# Minibinder variants against a HEPN domain-containing protein

The target was a HEPN domain-containing protein from Nitrospirota.

Target sequence: MTVRPKDEDLVRAWVLKADHDLLNIENNLAAREIPWDTVCFHAQQCGEKYLKALLVSRHIDPPKIHDLTELYALLPDGLLTDFNARLLEELNPYSIEGRYPGVWEPVEQGEALRAVEAAKTIRQVIRRVLPSHCLV

Starting binder sequence: MSPEALAGVAAFDEGMLTNLFFMLMGRNRADLYLDILEGFKGDPEALRHFEDSYESFKRRHPDVAARLDAQLAEKRAERGQ

A model of the two together, with the target as the first chain:
Amino acid sequence: MTVRPKDEDLVRAWVLKADHDLLNIENNLAAREIPWDTVCFHAQQCGEKYLKALLVSRHIDPPKIHDLTELYALLPDGLLTDFNARLLEELNPYSIEGRYPGVWEPVEQGEALRAVEAAKTIRQVIRRVLPSHCLV
Amino acid sequence: MSPEALAGVAAFDEGMLTNLFFMLMGRNRADLYLDILEGFKGDPEALRHFEDSYESFKRRHPDVAARLDAQLAEKRAERGQ
Repeated sequence: MTVRPKDEDLVRAWVLKADHDLLNIENNLAAREIPWDTVCFHAQQCGEKYLKALLVSRHIDPPKIHDLTELYALLPDGLLTDFNARLLEELNPYSIEGRYPGVWEPVEQGEALRAVEAAKTIRQVIRRVLPSHCLV
Repeated sequence: MSPEALAGVAAFDEGMLTNLFFMLMGRNRADLYLDILEGFKGDPEALRHFEDSYESFKRRHPDVAARLDAQLAEKRAERGQ
């Protein structure tokens, strides 16, 4: 897979920002009082940014949307082997930055840790198909 | 459902409603969908927007919507609807 030099910089930028979301998760998990809803938000953001990195690497301009299943649908079929796309459905609810109290039940630890594992799986799968020089 | 929560849902755009439908399916909360419909019965514009958004969701995510529809049918039967 060949990525143009301009797109390589953009792929690296998306990957960097996605990995910053993981760093934010790690820092929040070390906190005295863990904000599980914030952890879920960063898990969704990590997955979203990795999908956008992959789209850019395939010369597809990522739309300004947060729906992970719609982003995934823009990729060529068969690009991500053995990928469980239901992980994207699991993360989709957490994309709303300004969550609305009264509609959402509080996020608990088990749910948040599952979201983190989903984000890490998405990251791992996408990093296997991105060119290694874009992963710095 | 509180009036504040209903007002919040009424203000959701299509993207926010899409995320709500994913949450309802994932947490098995089709009962909330029905509560929102009931809450909007006095607000035809909010009801239309909510229902139109779900029809749009079904076109874009038919497999997820089928699972949520199955939950809805189950919850409607429990309520005698």

Every structure and binding outcome described here was predicted by computation, and none was measured.

Trial 1. Modeling suggested that, upon Arg27→Ile and Arg67→Tyr, the binder lost much of its affinity for the target. Arg27 in helix 2 had formed a salt bridge with target Glu111, and Arg67 in helix 5 another with target Glu89. Neither new side chain could supply that charge, a plausible cause, but the variant could not be placed reliably and the two effects were not separated. The starting design remained the baseline.

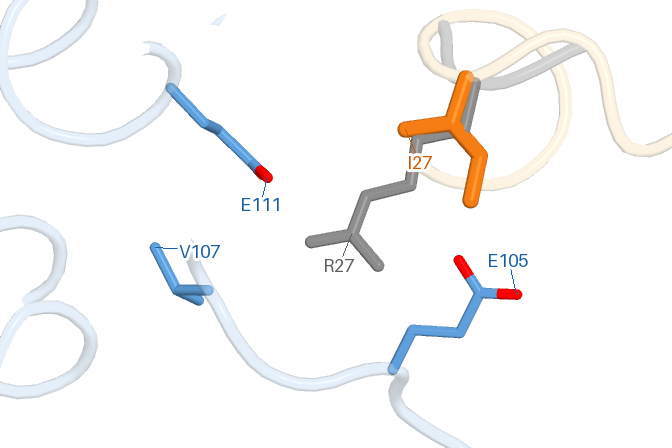
Arg27→Ile overlaid on the earlier design's pose, with the old side chain gray, the new one orange, and target Glu105, Val107 and Glu111 blue. These views use one predicted model apiece and draw its polar contacts as dashes; the discussion ignores those that don't recur across predictions.

Trial 2. The model indicated that Arg60→Asn weakened the interface. Arg60 in helix 4 had paired with target Glu70, whereas the variant's binding geometry was uncertain. A short, neutral amide probably gave up a useful attraction to this acidic part of the target. The substitution was dropped.

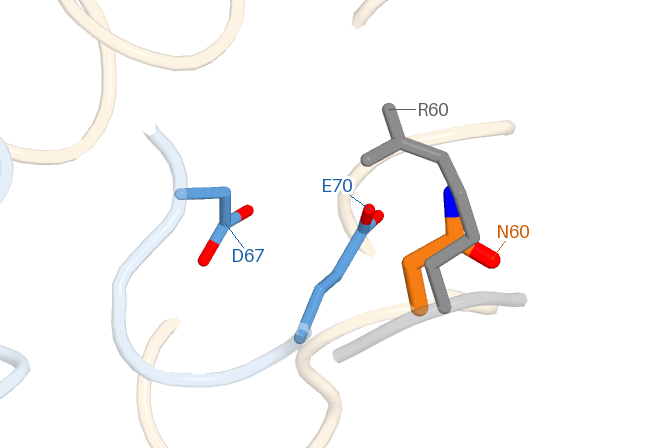
Arg60→Asn beside target Asp67 and Glu70.

Trial 3. The Arg29→Lys variant showed essentially unchanged predicted binding. Lysine kept this loop position's salt bridge with target Glu105, suggesting that either positive side chain could serve. Elsewhere, binder Asn19 lost its packing against target Ile96. The baseline kept Arg29.

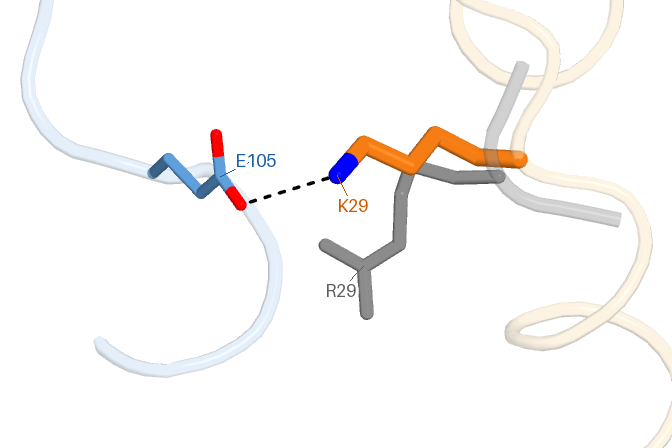
Arg29→Lys with target Glu105.

Trial 4. Modeling suggested that Val9→Leu together with Val64→Ile lowered affinity. Val9 in helix 1 had rested against target Val103, and Val64 in helix 5 against target Glu89. Both replacements were hydrophobic but larger, so crowding was possible, although no dependable complex emerged to show it at either site. Neither was kept.

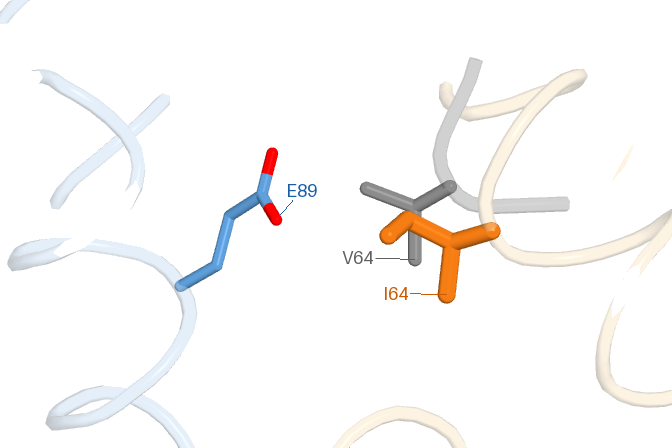
Val64→Ile next to target Glu89.

Trial 5. According to the model, Asn19→Ala strengthened the interface. Asn19 in helix 2 had hydrogen-bonded to target Ser95 and touched Ile96. Alanine gave up that bond and lay against target Pro93 and Ile96, while binder Arg67 gained contact with target Arg86. A small, nonpolar, helix-favoring residue probably suited this patch better than an amide that had to shed water to bind. The variant became the baseline.

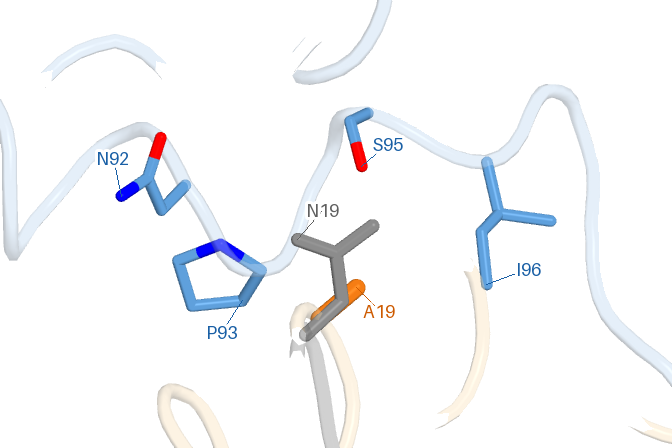
Asn19→Ala among target Asn92, Pro93, Ser95 and Ile96.

Trial 6. The His61→Phe variant showed much poorer predicted binding. From its loop, His61 had hydrogen-bonded to target Asp67 and Thr69 and leaned on Glu70. The variant had no well-defined bound position. Phenylalanine retained a ring but lacked the nitrogens for those bonds, which likely made it a poor partner for this polar site. His61 stayed.

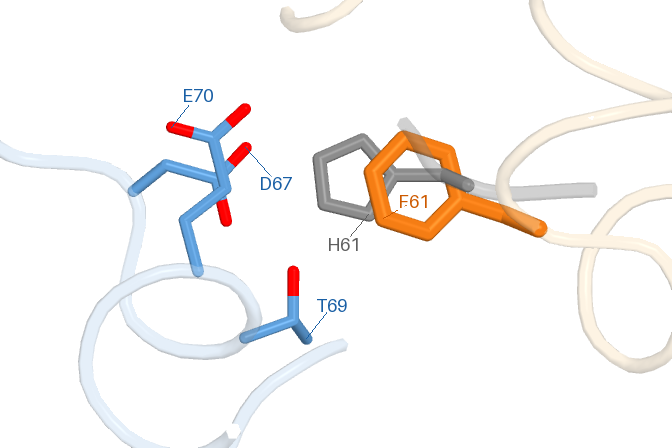
His61→Phe near target Asp67, Thr69 and Glu70.

Trial 7. Modeling suggested that, upon Ala5→Ile and Arg27→Gly, affinity fell sharply. In helix 1, Ile5 touched target Gly102 just as alanine had. Gly27 lost both the salt bridge to target Glu111 and a hydrogen bond to the Glu105 backbone, and binder Met16 came away from target Tyr100. The contacts pointed toward glycine, which can also destabilize a helix, but its effect was not isolated. The baseline was unchanged.

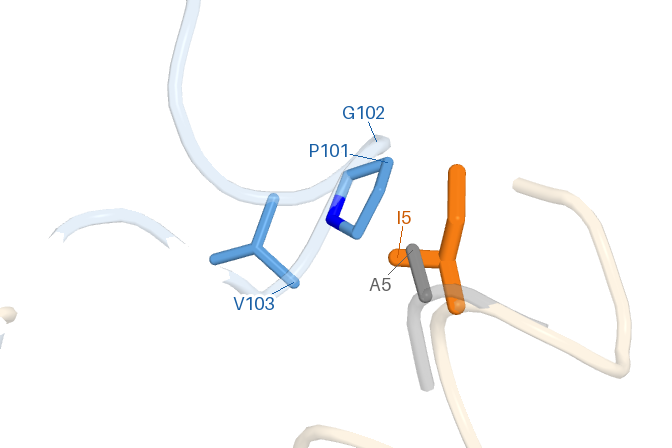
Ala5→Ile alongside target Pro101, Gly102 and Val103.

Trial 8. The model indicated that Met23→Ile greatly weakened the interface. Met23 in helix 2 had lain against target Pro93, and no trustworthy arrangement was found for the variant. Isoleucine branches next to the backbone and has less reach, so its shape may have been unsuitable despite its similar hydrophobicity. It was not carried forward.

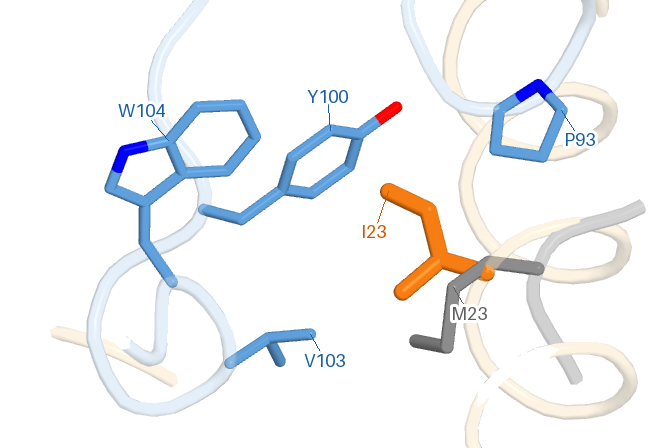
Met23→Ile with target Pro93, Tyr100, Val103 and Trp104.

Trial 9. The Phe22→Pro variant showed far poorer computed binding. Phe22 had spread its ring across target Glu89, Asn92 and Pro93. Proline removed that broad surface and probably also distorted helix 2, since it cannot donate a backbone hydrogen bond. The predicted complex was too uncertain to distinguish these explanations, and Phe22 was retained.

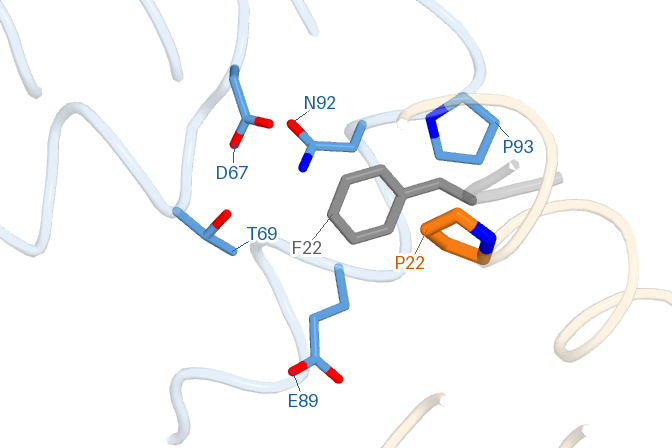
Phe22→Pro facing target Asp67, Thr69, Glu89, Asn92 and Pro93.

Trial 10. Modeling suggested that, upon Met23→Tyr and Arg27→Lys, the binder gained affinity. Tyr23 kept the contact with target Pro93, added packing against Trp104 and hydrogen-bonded to the Glu105 backbone. Lys27 preserved the salt bridge with target Glu111 but lost arginine's own bond to that backbone. Tyrosine's combination of a broad ring and a polar tip offered a plausible explanation, though neither substitution was tested alone. Both entered the baseline.

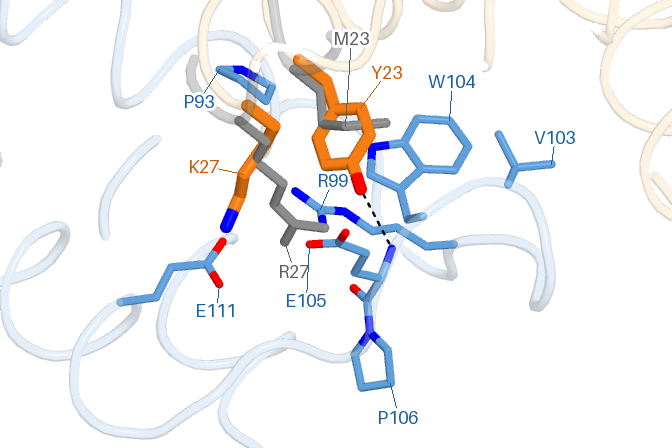
Met23→Tyr and Arg27→Lys amid target residues including Pro93, Trp104, Glu105 and Glu111.

Trial 11. In the model, Gly8→Ala, Leu20→Tyr and Arg60→Lys together strengthened the interface. Ala8 in helix 1 reached target Tyr100, where glycine had made no lasting contact. Tyr20 in helix 2 kept leucine's contact with target Trp104, and also packed against Val103 and hydrogen-bonded to its backbone. Lys60 only grazed target Glu70, giving up arginine's salt bridges to Asp67 and Glu70 while keeping a positive charge nearby. Target Tyr100 also gained contact with binder Glu4 and lost it with binder Phe12. The gains along the target loop may have outweighed the lost bridges, but individual contributions were unresolved. All three were carried forward.

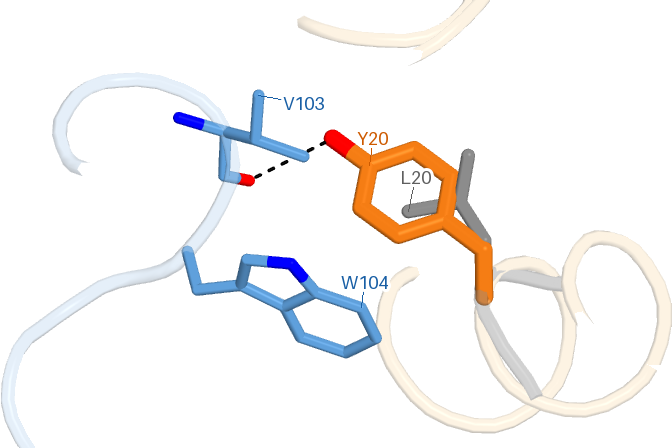
Leu20→Tyr beside target Val103 and Trp104.

Trial 12. The variant with Ala5→Ile and Arg67→Leu showed poorer predicted binding. Ile5 settled against target Gly102 and Val103, which alanine had only brushed. Leu67 made no persistent contact, losing the salt bridge with target Glu89 and the packing against Arg86, and binder Phe22 lost touch with target Thr69. The bridge may have been worth more than relief from the like charge of target Arg86, although Ile5 could also have contributed. Both were discarded.

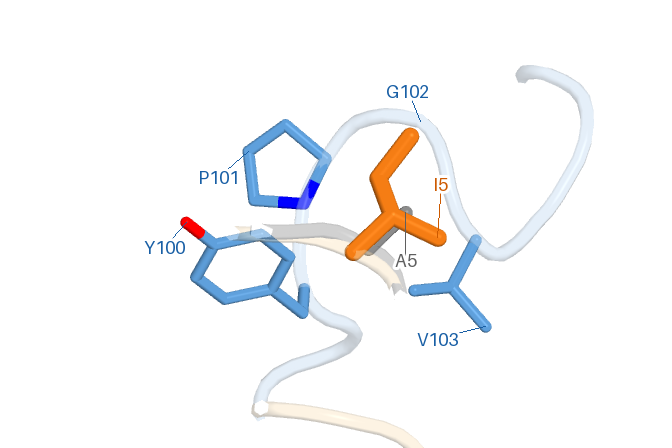
Ala5→Ile near target Tyr100, Pro101, Gly102 and Val103.

Trial 13. Modeling suggested that Val9→Glu with Phe22→Tyr cost the binder much of its affinity. Glu9 lost valine's hydrophobic contact with target Val103. Tyr22 still covered target Glu89, Asn92 and Pro93 and added hydrogen bonds to Thr69 and Asn92. Binder His61 gained contact with target Glu70, but binder Glu4 left target Tyr100, and binder Phe12 left target Val103 and Trp104. The new bonds apparently could not offset looser packing along the target loop, whichever substitution caused it. The baseline stood.

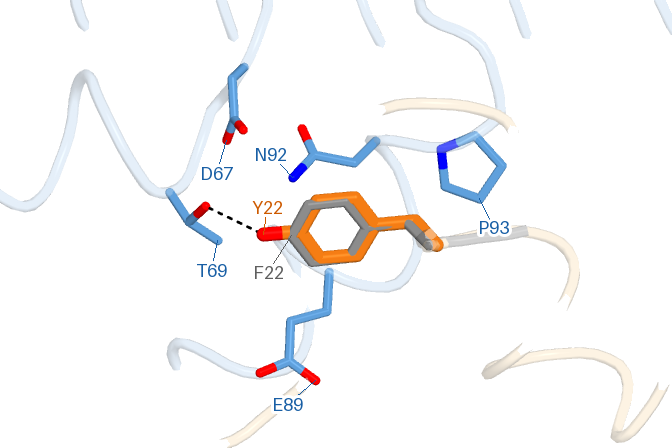
Phe22→Tyr with target Asp67, Thr69, Glu89, Asn92 and Pro93.

Trial 14. The model indicated that Ala19→Tyr weakened the interface. Alanine had touched target Ile96, while tyrosine also reached His66, Asp67 and Asn92 and bonded to the Asp67 backbone. Binder Phe12 and Met16 gained contact with target Tyr100, and binder Tyr23 with target Glu97. However, binder Tyr20 lost its hydrogen bond to target Val103, and binder Glu4 parted from target Tyr100. The bulky ring may have shifted helix 2 into a poorer fit despite the added contacts. Ala19 was kept.

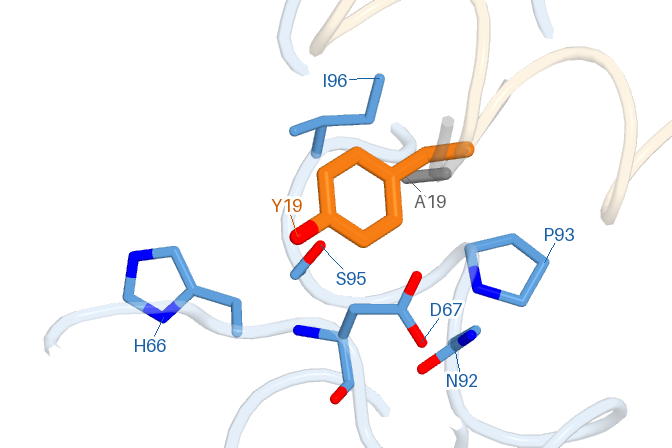
Ala19→Tyr among target His66, Asp67, Asn92, Pro93, Ser95 and Ile96.

Trial 15. The variant with Glu4→Lys and Ala8→Leu showed about the same computed binding as the baseline. In helix 1, Lys4 lost glutamate's contact with target Tyr100, whereas Leu8 kept alanine's contact with that ring and extended to target Val103. The changes may have offset each other, or both may have mattered little. Neither was adopted.

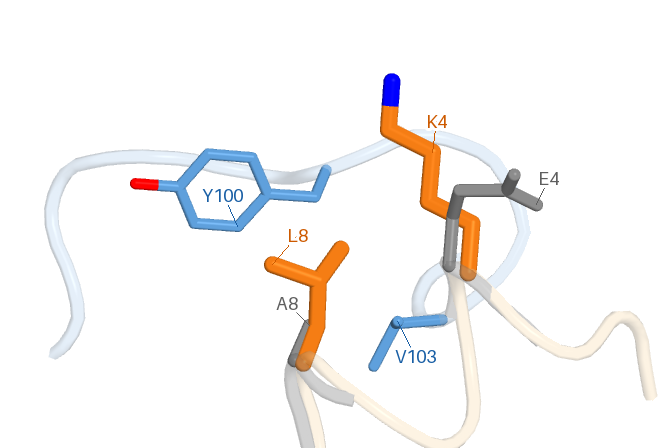
Ala8→Leu and Glu4→Lys next to target Tyr100 and Val103.

Trial 16. Modeling suggested that, upon Met1→Tyr and Lys27→His, the binder lost affinity. The N-terminal Met1 had only skimmed target Gly102, while Tyr1 lay against target Val103 and bonded to its backbone. His27 replaced the salt bridge to target Glu111 with a hydrogen bond and packing, and binder Phe12 lost contact with target Trp104. Histidine is mostly neutral, so the result fitted a preference for positive charge at position 27 without isolating it. The pair was dropped.

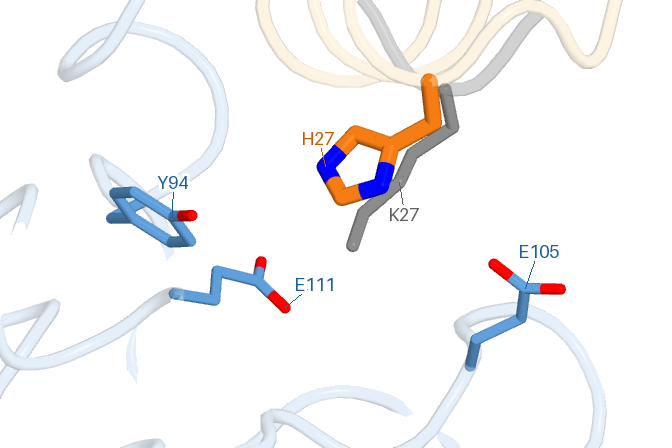
Lys27→His near target Tyr94, Glu105 and Glu111.

Trial 17. According to the model, Phe12→Met with Ala19→Val weakened the interface. The loop residue Phe12 had contacted target Val103 and Trp104, but methionine kept only Trp104. Val19 added target Pro93 and Trp104 to alanine's contact with Ile96. Either the loss of the aromatic ring or valine's bulk and lower helix preference could have been responsible. The baseline was retained.

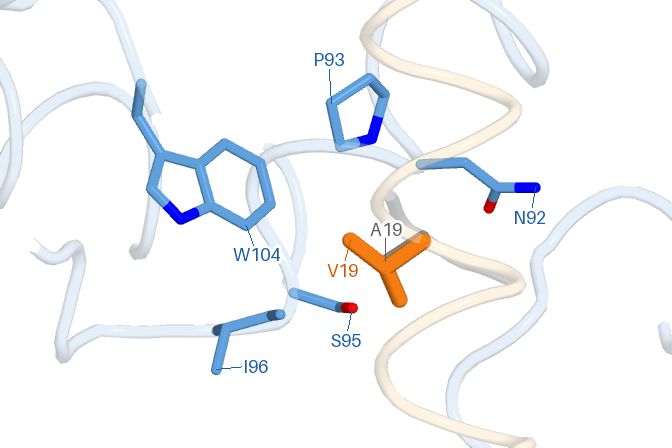
Ala19→Val with target Asn92, Pro93, Ser95, Ile96 and Trp104.

The best design overall came from trial 11 and carried Gly8→Ala, Asn19→Ala, Leu20→Tyr, Met23→Tyr, Arg27→Lys and Arg60→Lys. Its interface was modeled with confidence, and its predicted binding was far better than that of the starting design.

Final binder sequence: MSPEALAAVAAFDEGMLTAYFFYLMGKNRADLYLDILEGFKGDPEALRHFEDSYESFKRKHPDVAARLDAQLAEKRAERGQ

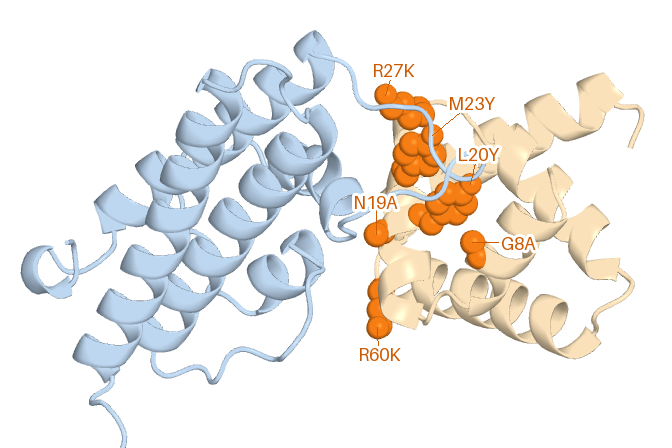
The whole final complex, with the target pale blue, the binder pale orange and the side chains that differ from the start shown as orange spheres.

The predictions favored an interface centered on binder helix 2. It placed a small Ala19 against target Ile96, the Phe22 ring over target Asn92 and Pro93, and Tyr20 and Tyr23 against target Trp104, where both tyrosines also bonded to the loop backbone. Nonpolar side chains at binder positions 8, 9, 12 and 16 extended the packing over target Ile96, Tyr100, Val103 and Trp104.

Around that core, the predictions favored positive side chains at binder positions 27, 29 and 67, facing target Glu111, Glu105 and Glu89 respectively. They also favored keeping a positive residue at binder position 60 and the hydrogen bonds from His61 to target Asp67 and Thr69.

The clearest binder residues to avoid, each tested alone, were tyrosine at 19, proline at 22, isoleucine at 23, asparagine at 60 and phenylalanine at 61. Paired substitutions argued less directly against removing the charge at 27 or 67 and against replacing Val9. Additional contacts did not reliably improve predicted binding when they came at the expense of existing ones.